The target, a peptidase M23 domain-containing protein from an unclassified Oleiphilus (possibly a single domain of it): MTDDVVLEGVFAQGGLLKGNVKPSYDVKLNEREIRLTREGDFIIGFGRDAAPEHKLTFSAPNGERHSLIIDVKQRTYPTQSIKGVPQKTVTPSKDKLARIKRETALVKNARKTDSSLLYFLDDFTAPMRAPITGVYGSQRIYNGTPKRPHYGVDYAGPVGAPVYAPASGKVTLVHEDMFYSGGTLIVDHGYGLSSTFIHLSEVVVKEGEDIVAGQEIAKVGAGGRSTGPHLDWRVNWYGTRIDPQLVLLIAGDK

The starting design, a 65-residue minibinder: MILDVSSSRIRYERETGKASGIFAALLRRDGELQHERVRVDFTLPPEQMENSSSTATEKAIEKLQ

Modelled complex:
């Protein structure tokens, strides 16, 4: 192993960086400990509203310390007004709040997976070849009501269109019909990196199943808070919401 | 005209002080959008190592102009 420091990816809000350092180092992003593979590989991610500067610190066993300042490009996000979603998903009734809390907990629990799978190192490919109709980070207004930003990428497609695995992984959640997200699938890629696929009409894999990049895993639907058929693909690094389009750009590096 | 520059890969060699970066850039030239990749190589003294990423980006911008 060399004593080189390598970072690769898009240095921006919503970005994911792949790194490599000497495996004997301890790595911190600001004060957060970062998990390394045996080969010294790691990832770090920046959310939609991440600060402009972050400090990456490398500590050797002998106490020697080094750091890099990561400049994170600040982005400007559009606002999208979406009409024609079911009003119950914009202003849910009181009895739906308990369902929403249970379903949110299922998703949070699935994303707590901190497996040692190495697929987070692989190149990612788009889950379908289709026009993008919604982008990560946009502020959303549903039926005139402002809601949280959009944390995924929307691909247009008819109900039943195949959805393919962007990378290999293990299925951590299958749910047929969540209140907001409809048919929902979560795939763990390892080291805190996961994909979520929502509004699905069908999930063709099972919880606990190992899946391979490019495998058909689901079919497009229109469930949940949706105006019509589309795929919404999301990427998380633990609790950090990542722009899936920026993850795809890492694979374009030669 | 340079519209955006992003880092694709940055390497810093601690023992030599050598640094390199390979960047993807989005440009507007002759009314059309172009994607270009540029490599920069430079040396930093140890006390400036933490500035490797920002320095690489600045040099990539200079090279594309």
């Amino acid at each position: 192993m060399t004593d080189d420091v390598v970072l690769e990816g898009v240095f921006a809000q919503g970005g994911l960086l792949k790194g490599n350092v000497k495996p004997s180092y301890d790595v911190k992003l600001n004060e957060r400990e970062i998990r390394l593979t045996r080969e010294g590989d790691f990832i770090i991610g920046f959310g939609r509203d991440a600060a402009p500067e972050h400090k990456l610190t490398f500590s050797a066993p002998n106490g020697e310390r080094h750091s890099l300042i990561i400049d994170v490009k600040q982005r400007t996000y559009p606002t999208q007004s979406i009409k024609g979603v079911p009003q119950k998903t914009v202003t849910p009734s009181k009895d739906k709040l308990a369902r929403i809390k249970r379903e949110t907990a299922l998703v949070k629990n699935a994303r707590k997976t901190d497996s040692s799978l190495l697929y987070f190192l692989d190149d990612f490919t788009a889950p379908m070849r289709a026009p993008i109709t919604g982008v990560y980070g946009s502020q959303r207004i549903y039926n005139g009501t402002p809601k949280r930003p959009h944390y995924g990428v929307d691909y247009a497609g008819p109900v039943g269109a195949p959805v393919y695995a962007p990378a290999s992984g293990k299925v951590t959640l299958v749910h047929e019909d969540m209140f907001y997200s409809g048919g929902t699938l979560i795939v763990d890629h390892g080291y805190g990196l996961s994909s979520t696929f929502i509004h699905l009409s069908e999930v063709v894999v099972k919880e606990g199943e190992d899946i391979v990049a490019g495998q058909e895993i689901a079919k497009v639907g229109a469930g949940g808070r949706s105006t019509g058929p589309h795929l919404d693909w999301r990427v998380n690094w633990y609790g950090t919401r990542i722009d899936p389009q920026l993850v795809l750009l890492i694979a374009g590096d030669k | 005209m340079i519209l955006d520059v992003s880092s694709s890969r940055i390497r810093y060699e601690r023992e030599t002080g050598k640094a390199s970066g390979i960047f993807a850039a989005l440009l507007r030239r002759d009314g059309e959008l172009q994607h270009e990749r540029v490599r920069v190589d430079f040396t930093l003294p140890p006390e400036q190592m933490e500035n490797s990423s920002s320095t690489a980006t600045e040099k990539a911008i200079e090279k594309l102009q």

The site centres on a strand near the target's N-terminus. The binder's first strand runs alongside it, making backbone hydrogen bonds to target Val5, Leu7 and Gly9, while a binder loop carrying Met49 and Glu50 meets a second target strand from His66 to Ile69. All structures here are computed, and each verdict on binding comes from scoring a modelled interface, not from measurement. Each variant is made from, and compared with, the baseline, meaning the best design so far.

Binder Glu13, in the first strand, rests against target Asp4, one negative charge beside another. What happens with E13I?

Prediction: The variant is inferior by the score, and it cannot be placed on the target with confidence. Isoleucine removes the repulsion, but probably makes a poor neighbour for a carboxylate, to which it offers no hydrogen bond.

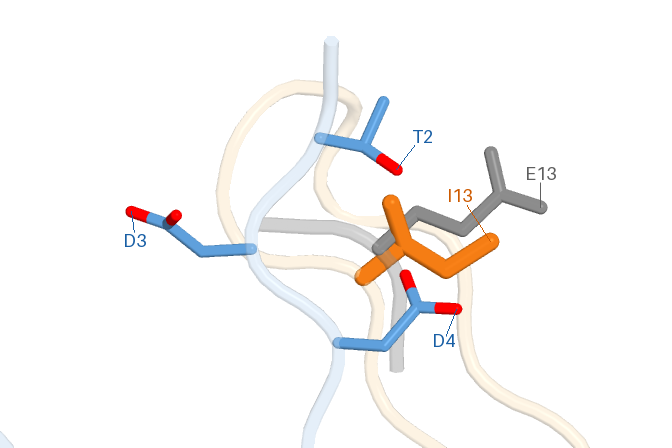
E13I near target Thr2, Asp3 and Asp4, with the old side chain gray, the new one orange and target residues blue. Throughout, dashed lines are the polar contacts of just the one model drawn; the discussion ignores those that don't recur across predictions.

What if the same Glu13, next to target Asp4, becomes a neutral amide through E13N?

Prediction: Predicted affinity is higher, and E13N enters the baseline. Asn13 hydrogen-bonds to target Asp4, so a repulsion has apparently become an attraction. Nearby, binder Tyr12 settles against target Val5 and Leu68, and binder Arg14 adds a backbone hydrogen bond to target Asp3.

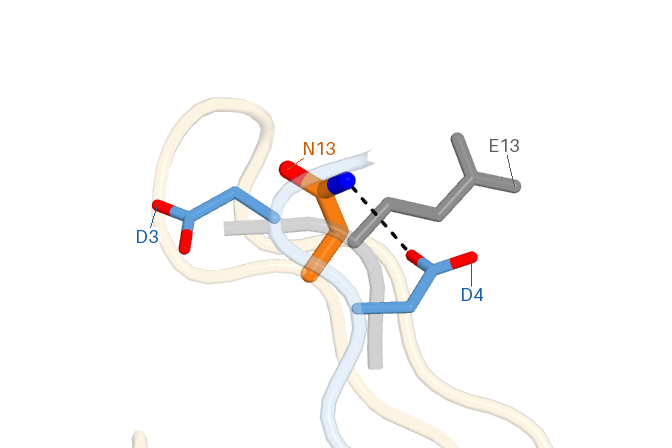
E13N beside target Asp3 and Asp4.

Arg11, in the binder's first strand, lies against target Asp4 and Val6 and forms a salt bridge with the aspartate. How does R11L fare?

Prediction: It is far inferior by the score, and no reliable bound arrangement emerges. Leucine might suit the valine, but it likely leaves the aspartate without a positive partner.

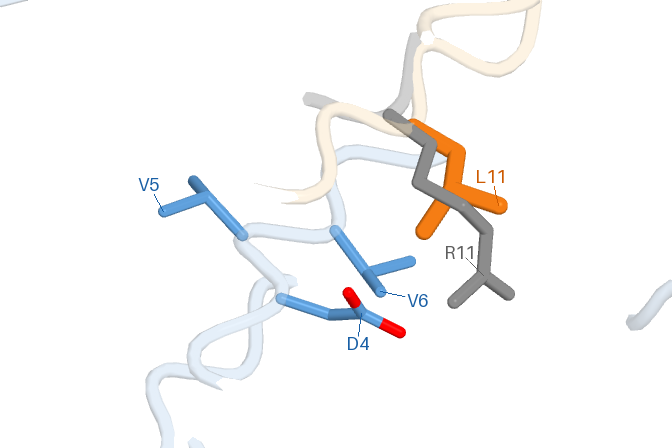
R11L with target Asp4, Val5 and Val6.

Earlier in that strand, binder Ser8 makes a backbone hydrogen bond to target Gly9. What does S8R do?

Prediction: Predicted affinity is much higher, and the substitution is carried forward. Arg8 keeps the backbone bond and lies against target Val10, suggesting that a long side chain reaches surface that serine cannot. Elsewhere, binder Arg9 trades its salt bridge to target Glu8 for packing against Val6 and Glu8, and binder Arg14 loses its backbone bond and packing with target Asp3.

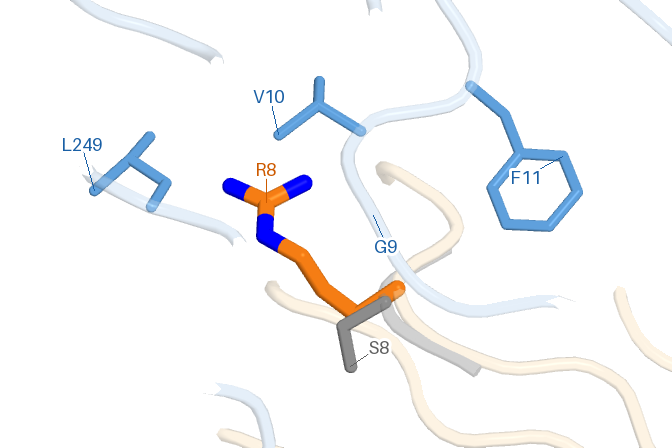
S8R among target Gly9, Val10, Phe11 and Leu249.

Binder Asn13 hydrogen-bonds to target Asp4. Where does N13A leave the design?

Prediction: Far inferior by the score, with its position on the target uncertain. A methyl group cannot supply that hydrogen bond, which suggests that this position needs a polar partner for the aspartate as well as freedom from negative charge.

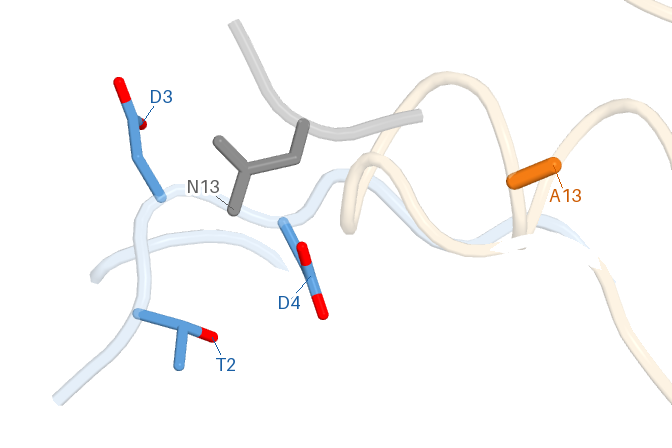
N13A, laid onto the earlier design's pose, near target Thr2, Asp3 and Asp4.

Binder Ser7, in the first strand, touches target Phe11. What should we expect from S7P?

Prediction: The variant is far superior by the score and becomes the baseline. Pro7 touches the same phenylalanine; its nonpolar ring may suit the aromatic surface better, and may also stiffen the backbone in a useful shape. Binder Asn13 gains packing with target Asp4, and binder Arg14 recovers its backbone bond and packing with target Asp3, although binder Tyr12 gives up packing on target Val5 and its contacts with His66.

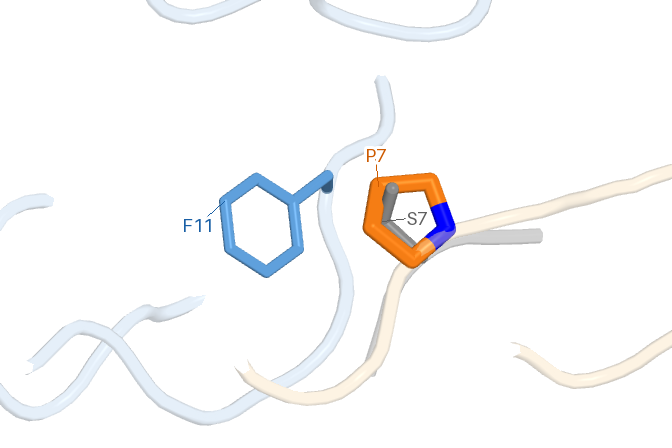
S7P next to target Phe11.

In this baseline, binder Arg8 bonds through its backbone to target Gly9, touches Val10 and Asp253, and forms a salt bridge with the latter. What follows from R8V?

Prediction: Predicted affinity is much lower. Val8 retains only the backbone bond, presumably being too short to cover target Val10 and having no charge for Asp253. Gains elsewhere, including a salt bridge from binder Arg9 to target Glu8, do not compensate.

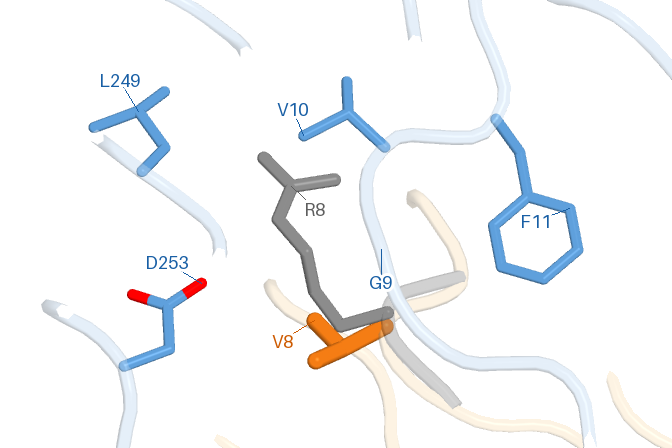
R8V with target Gly9, Val10, Phe11, Leu249 and Asp253.

Binder Glu15, in the loop after the first strand, sits against target Asp3. How does the charge reversal E15K turn out?

Prediction: It is inferior by the score. Lys15 still touches target Asp3 but forms no salt bridge, while binder Arg14 loses its own bridge and packing there. A second positive side chain may disturb a pairing that is already in place.

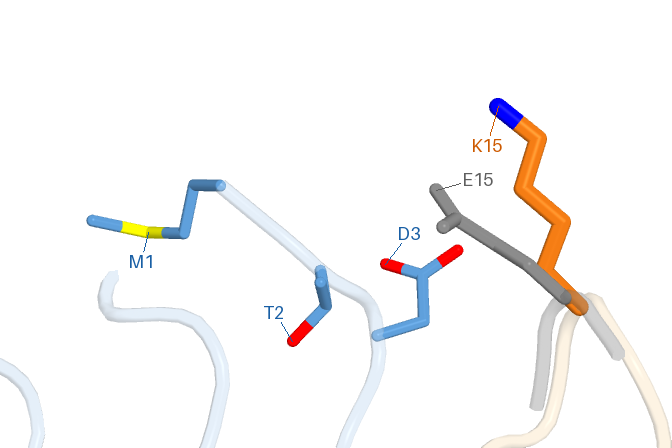
E15K near target Met1, Thr2 and Asp3.

Ser53, in the binder's helix, only grazes target Ile69. What is the effect of S53A?

Prediction: Predicted affinity is essentially unchanged, and the baseline keeps serine. Ala53 brushes target Leu68 and Ile69, probably too lightly for the missing hydroxyl to matter.

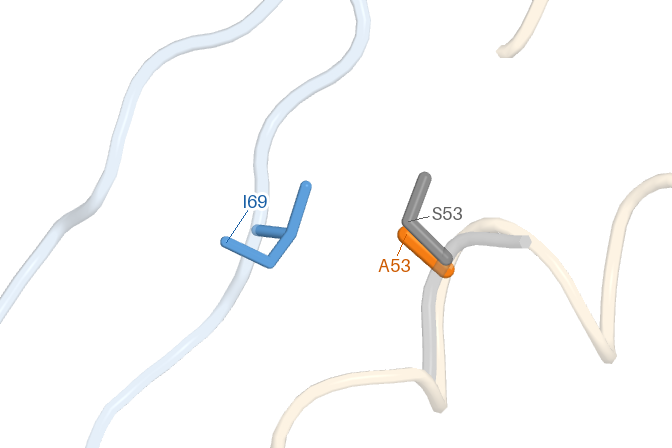
S53A beside target Ile69.

The binder's loop residue Arg14 holds target Asp3 by a salt bridge, a backbone bond and packing, and it also touches and hydrogen-bonds to target His66. What comes of R14H?

Prediction: Lower predicted affinity. His14 preserves both interactions with target His66 but none with Asp3, which now has the like-charged binder Glu15 close by. Histidine, shorter and mostly neutral, seems unable to serve both target residues at once.

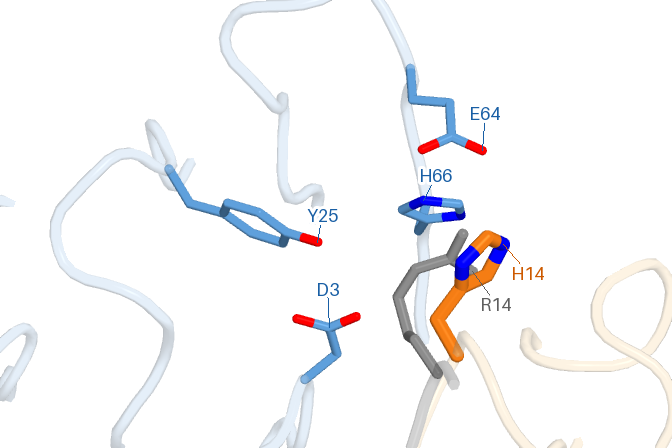
R14H among target Asp3, Tyr25, Glu64 and His66.

Binder Asn13 now both touches and hydrogen-bonds to target Asp4. How does N13S compare?

Prediction: The two are about level by the score, so asparagine stays. Ser13 also hydrogen-bonds to the aspartate, while binder Glu15 slips away from target Asp3. Taken with the isoleucine and alanine variants, this points to the hydrogen bond as the feature that counts.

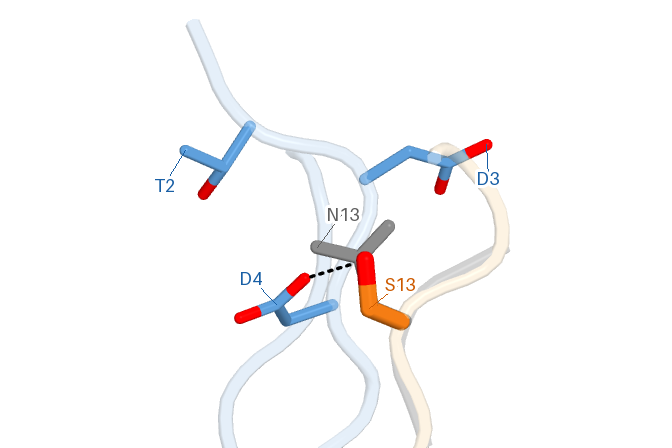
N13S with target Thr2, Asp3 and Asp4.

Consider binder Arg8 again, with its contacts to target Gly9, Val10 and Asp253. What does R8H bring?

Prediction: This variant is far inferior by the score. Like valine, His8 keeps just the backbone bond to target Gly9. Its ring apparently provides neither the reach nor the dependable positive charge of arginine.

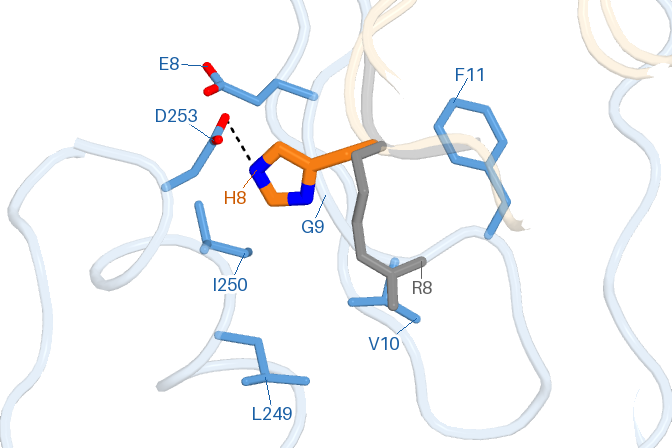
R8H amid target residues including Gly9, Val10, Phe11 and Asp253.

The binder has its own Asp4, early in the first strand, which forms a salt bridge with target Lys73. What happens under D4Q?

Prediction: Predicted affinity is much lower. Binder Gln4 hardly meets the lysine. Glutamine is polar but uncharged, so the lost ion pair is the likely cost.

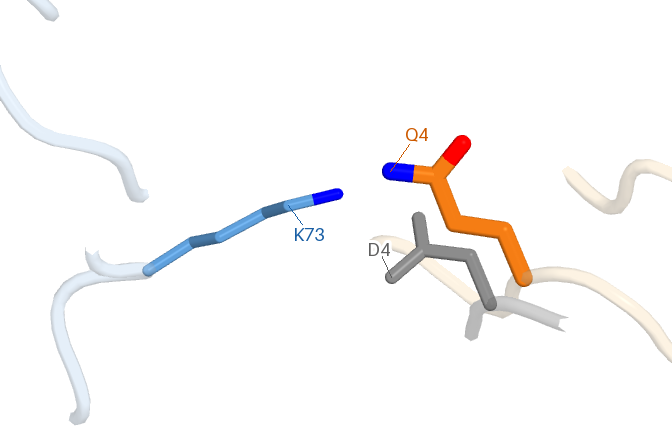
D4Q beside target Lys73.

Suppose that binder Asp4, the partner of target Lys73, becomes a large aromatic residue. How does D4W rank?

Prediction: It is inferior to the baseline by the score. Tryptophan can in principle stack against a lysine, but Trp4 makes only glancing contact with this one. Again the missing negative charge is a plausible explanation.

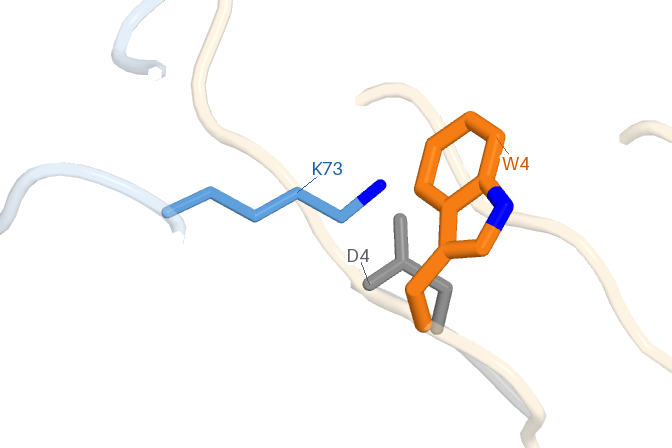
D4W beside target Lys73.

Binder Arg11 currently forms a salt bridge with target Asp4 and leans on Val6. What does R11K make of this?

Prediction: Predicted affinity stays about the same, and arginine is retained. Lys11 lies against both target residues, though without a distinct salt bridge. A long side chain with a positive tip near the aspartate appears to be sufficient.

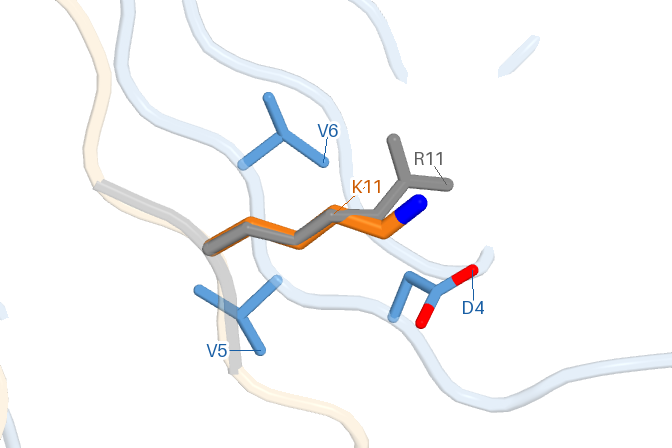
R11K with target Asp4, Val5 and Val6.

Binder Ile10, in the first strand, pairs its backbone with target Leu7 and sets its side chain against Phe11. What is the result of I10M?

Prediction: The variant is far inferior by the score. Met10 keeps both contacts, so they do not explain the result. Further along, binder Arg14 loses its backbone bond and packing with target Asp3, while binder Arg11 and Tyr12 gain packing. Perhaps the longer, more flexible methionine shifts how the strand sits.

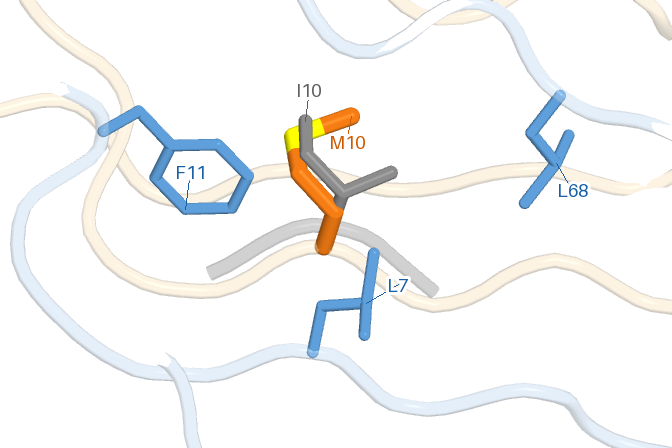
I10M among target Leu7, Phe11 and Leu68.

Return to binder Arg11, bridged to target Asp4 and resting on Val6. Where does R11W land?

Prediction: Its predicted affinity is lower. Trp11 keeps the contact with target Val6 but loses the aspartate, and binder Arg14 loses its backbone bond to target Asp3. As with leucine, the absent positive charge is the probable cause, and new contacts from binder Tyr12 to target Val5 and His66 do not offset it.

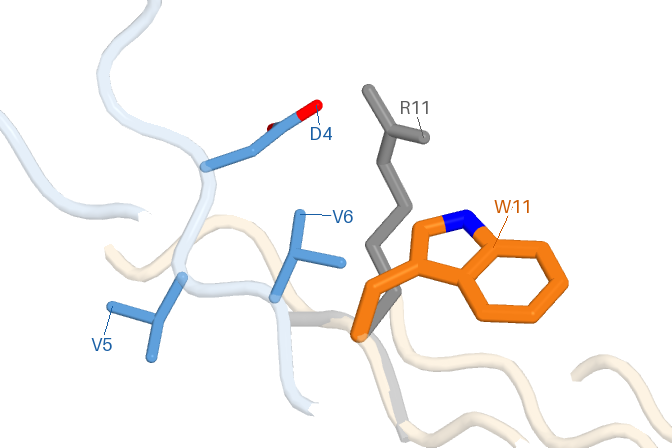
R11W with target Asp4, Val5 and Val6.

What about I10L, which moves the branch point of binder Ile10, the residue against target Leu7 and Phe11?

Prediction: The variant and the baseline are comparable by the score, and isoleucine remains. Leu10 makes the same contacts, and binder Glu50 adds packing on target Leu68. Either branched side chain seems to fit this space.

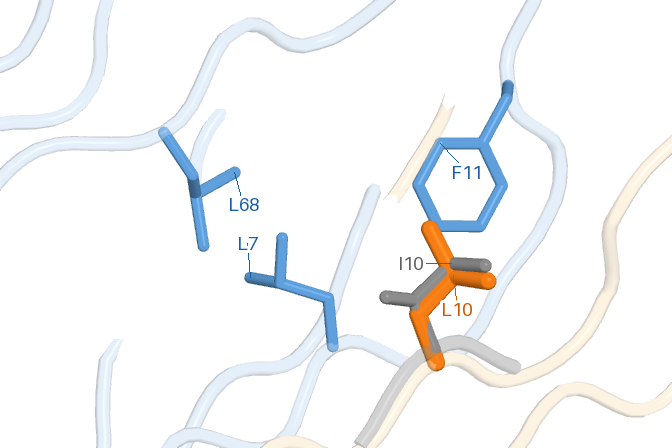
I10L among target Leu7, Phe11 and Leu68.

The best design of the series carries S7P+S8R+E13N. Its predicted affinity is much higher than that of the start, and its interface is modelled with confidence.

Its sequence: MILDVSPRRIRYNRETGKASGIFAALLRRDGELQHERVRVDFTLPPEQMENSSSTATEKAIEKLQ

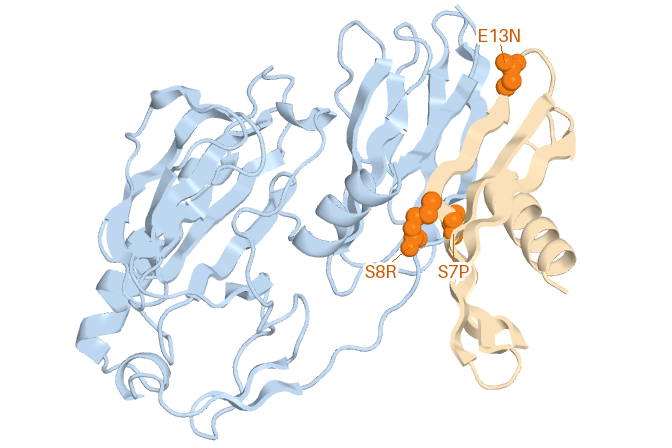
The whole final complex, with the target pale blue, the binder pale orange and the side chains of S7P+S8R+E13N as orange spheres.

What, then, does this target want from a binder? The predictions favor a strand and adjoining loop whose backbone pairs with target Asp3, Val5, Leu7 and Gly9, and whose side chains complement the charges along the way. On the binder, that means aspartate at position 4 for target Lys73, arginine at 8 for target Val10 and Asp253, arginine or lysine at 11 for target Asp4 and Val6, and arginine at 14 to span target Asp3 and His66. Binder position 13 does best with a small, neutral hydrogen-bond donor, asparagine or serine, facing target Asp4. Against target Phe11, the favored binder residues are proline at 7 and isoleucine or leucine at 10. Binder Met49 and Glu50 cover the second target strand in the model, though no variant tests them, and position 53 accepts serine or alanine.

The predictions disfavor removing the charge at binder positions 4, 8, 11 or 14, placing an acidic or nonpolar side chain at 13, and using methionine at 10. They also disfavor lysine at 15, where an added positive charge may compete for a target aspartate that already has a partner.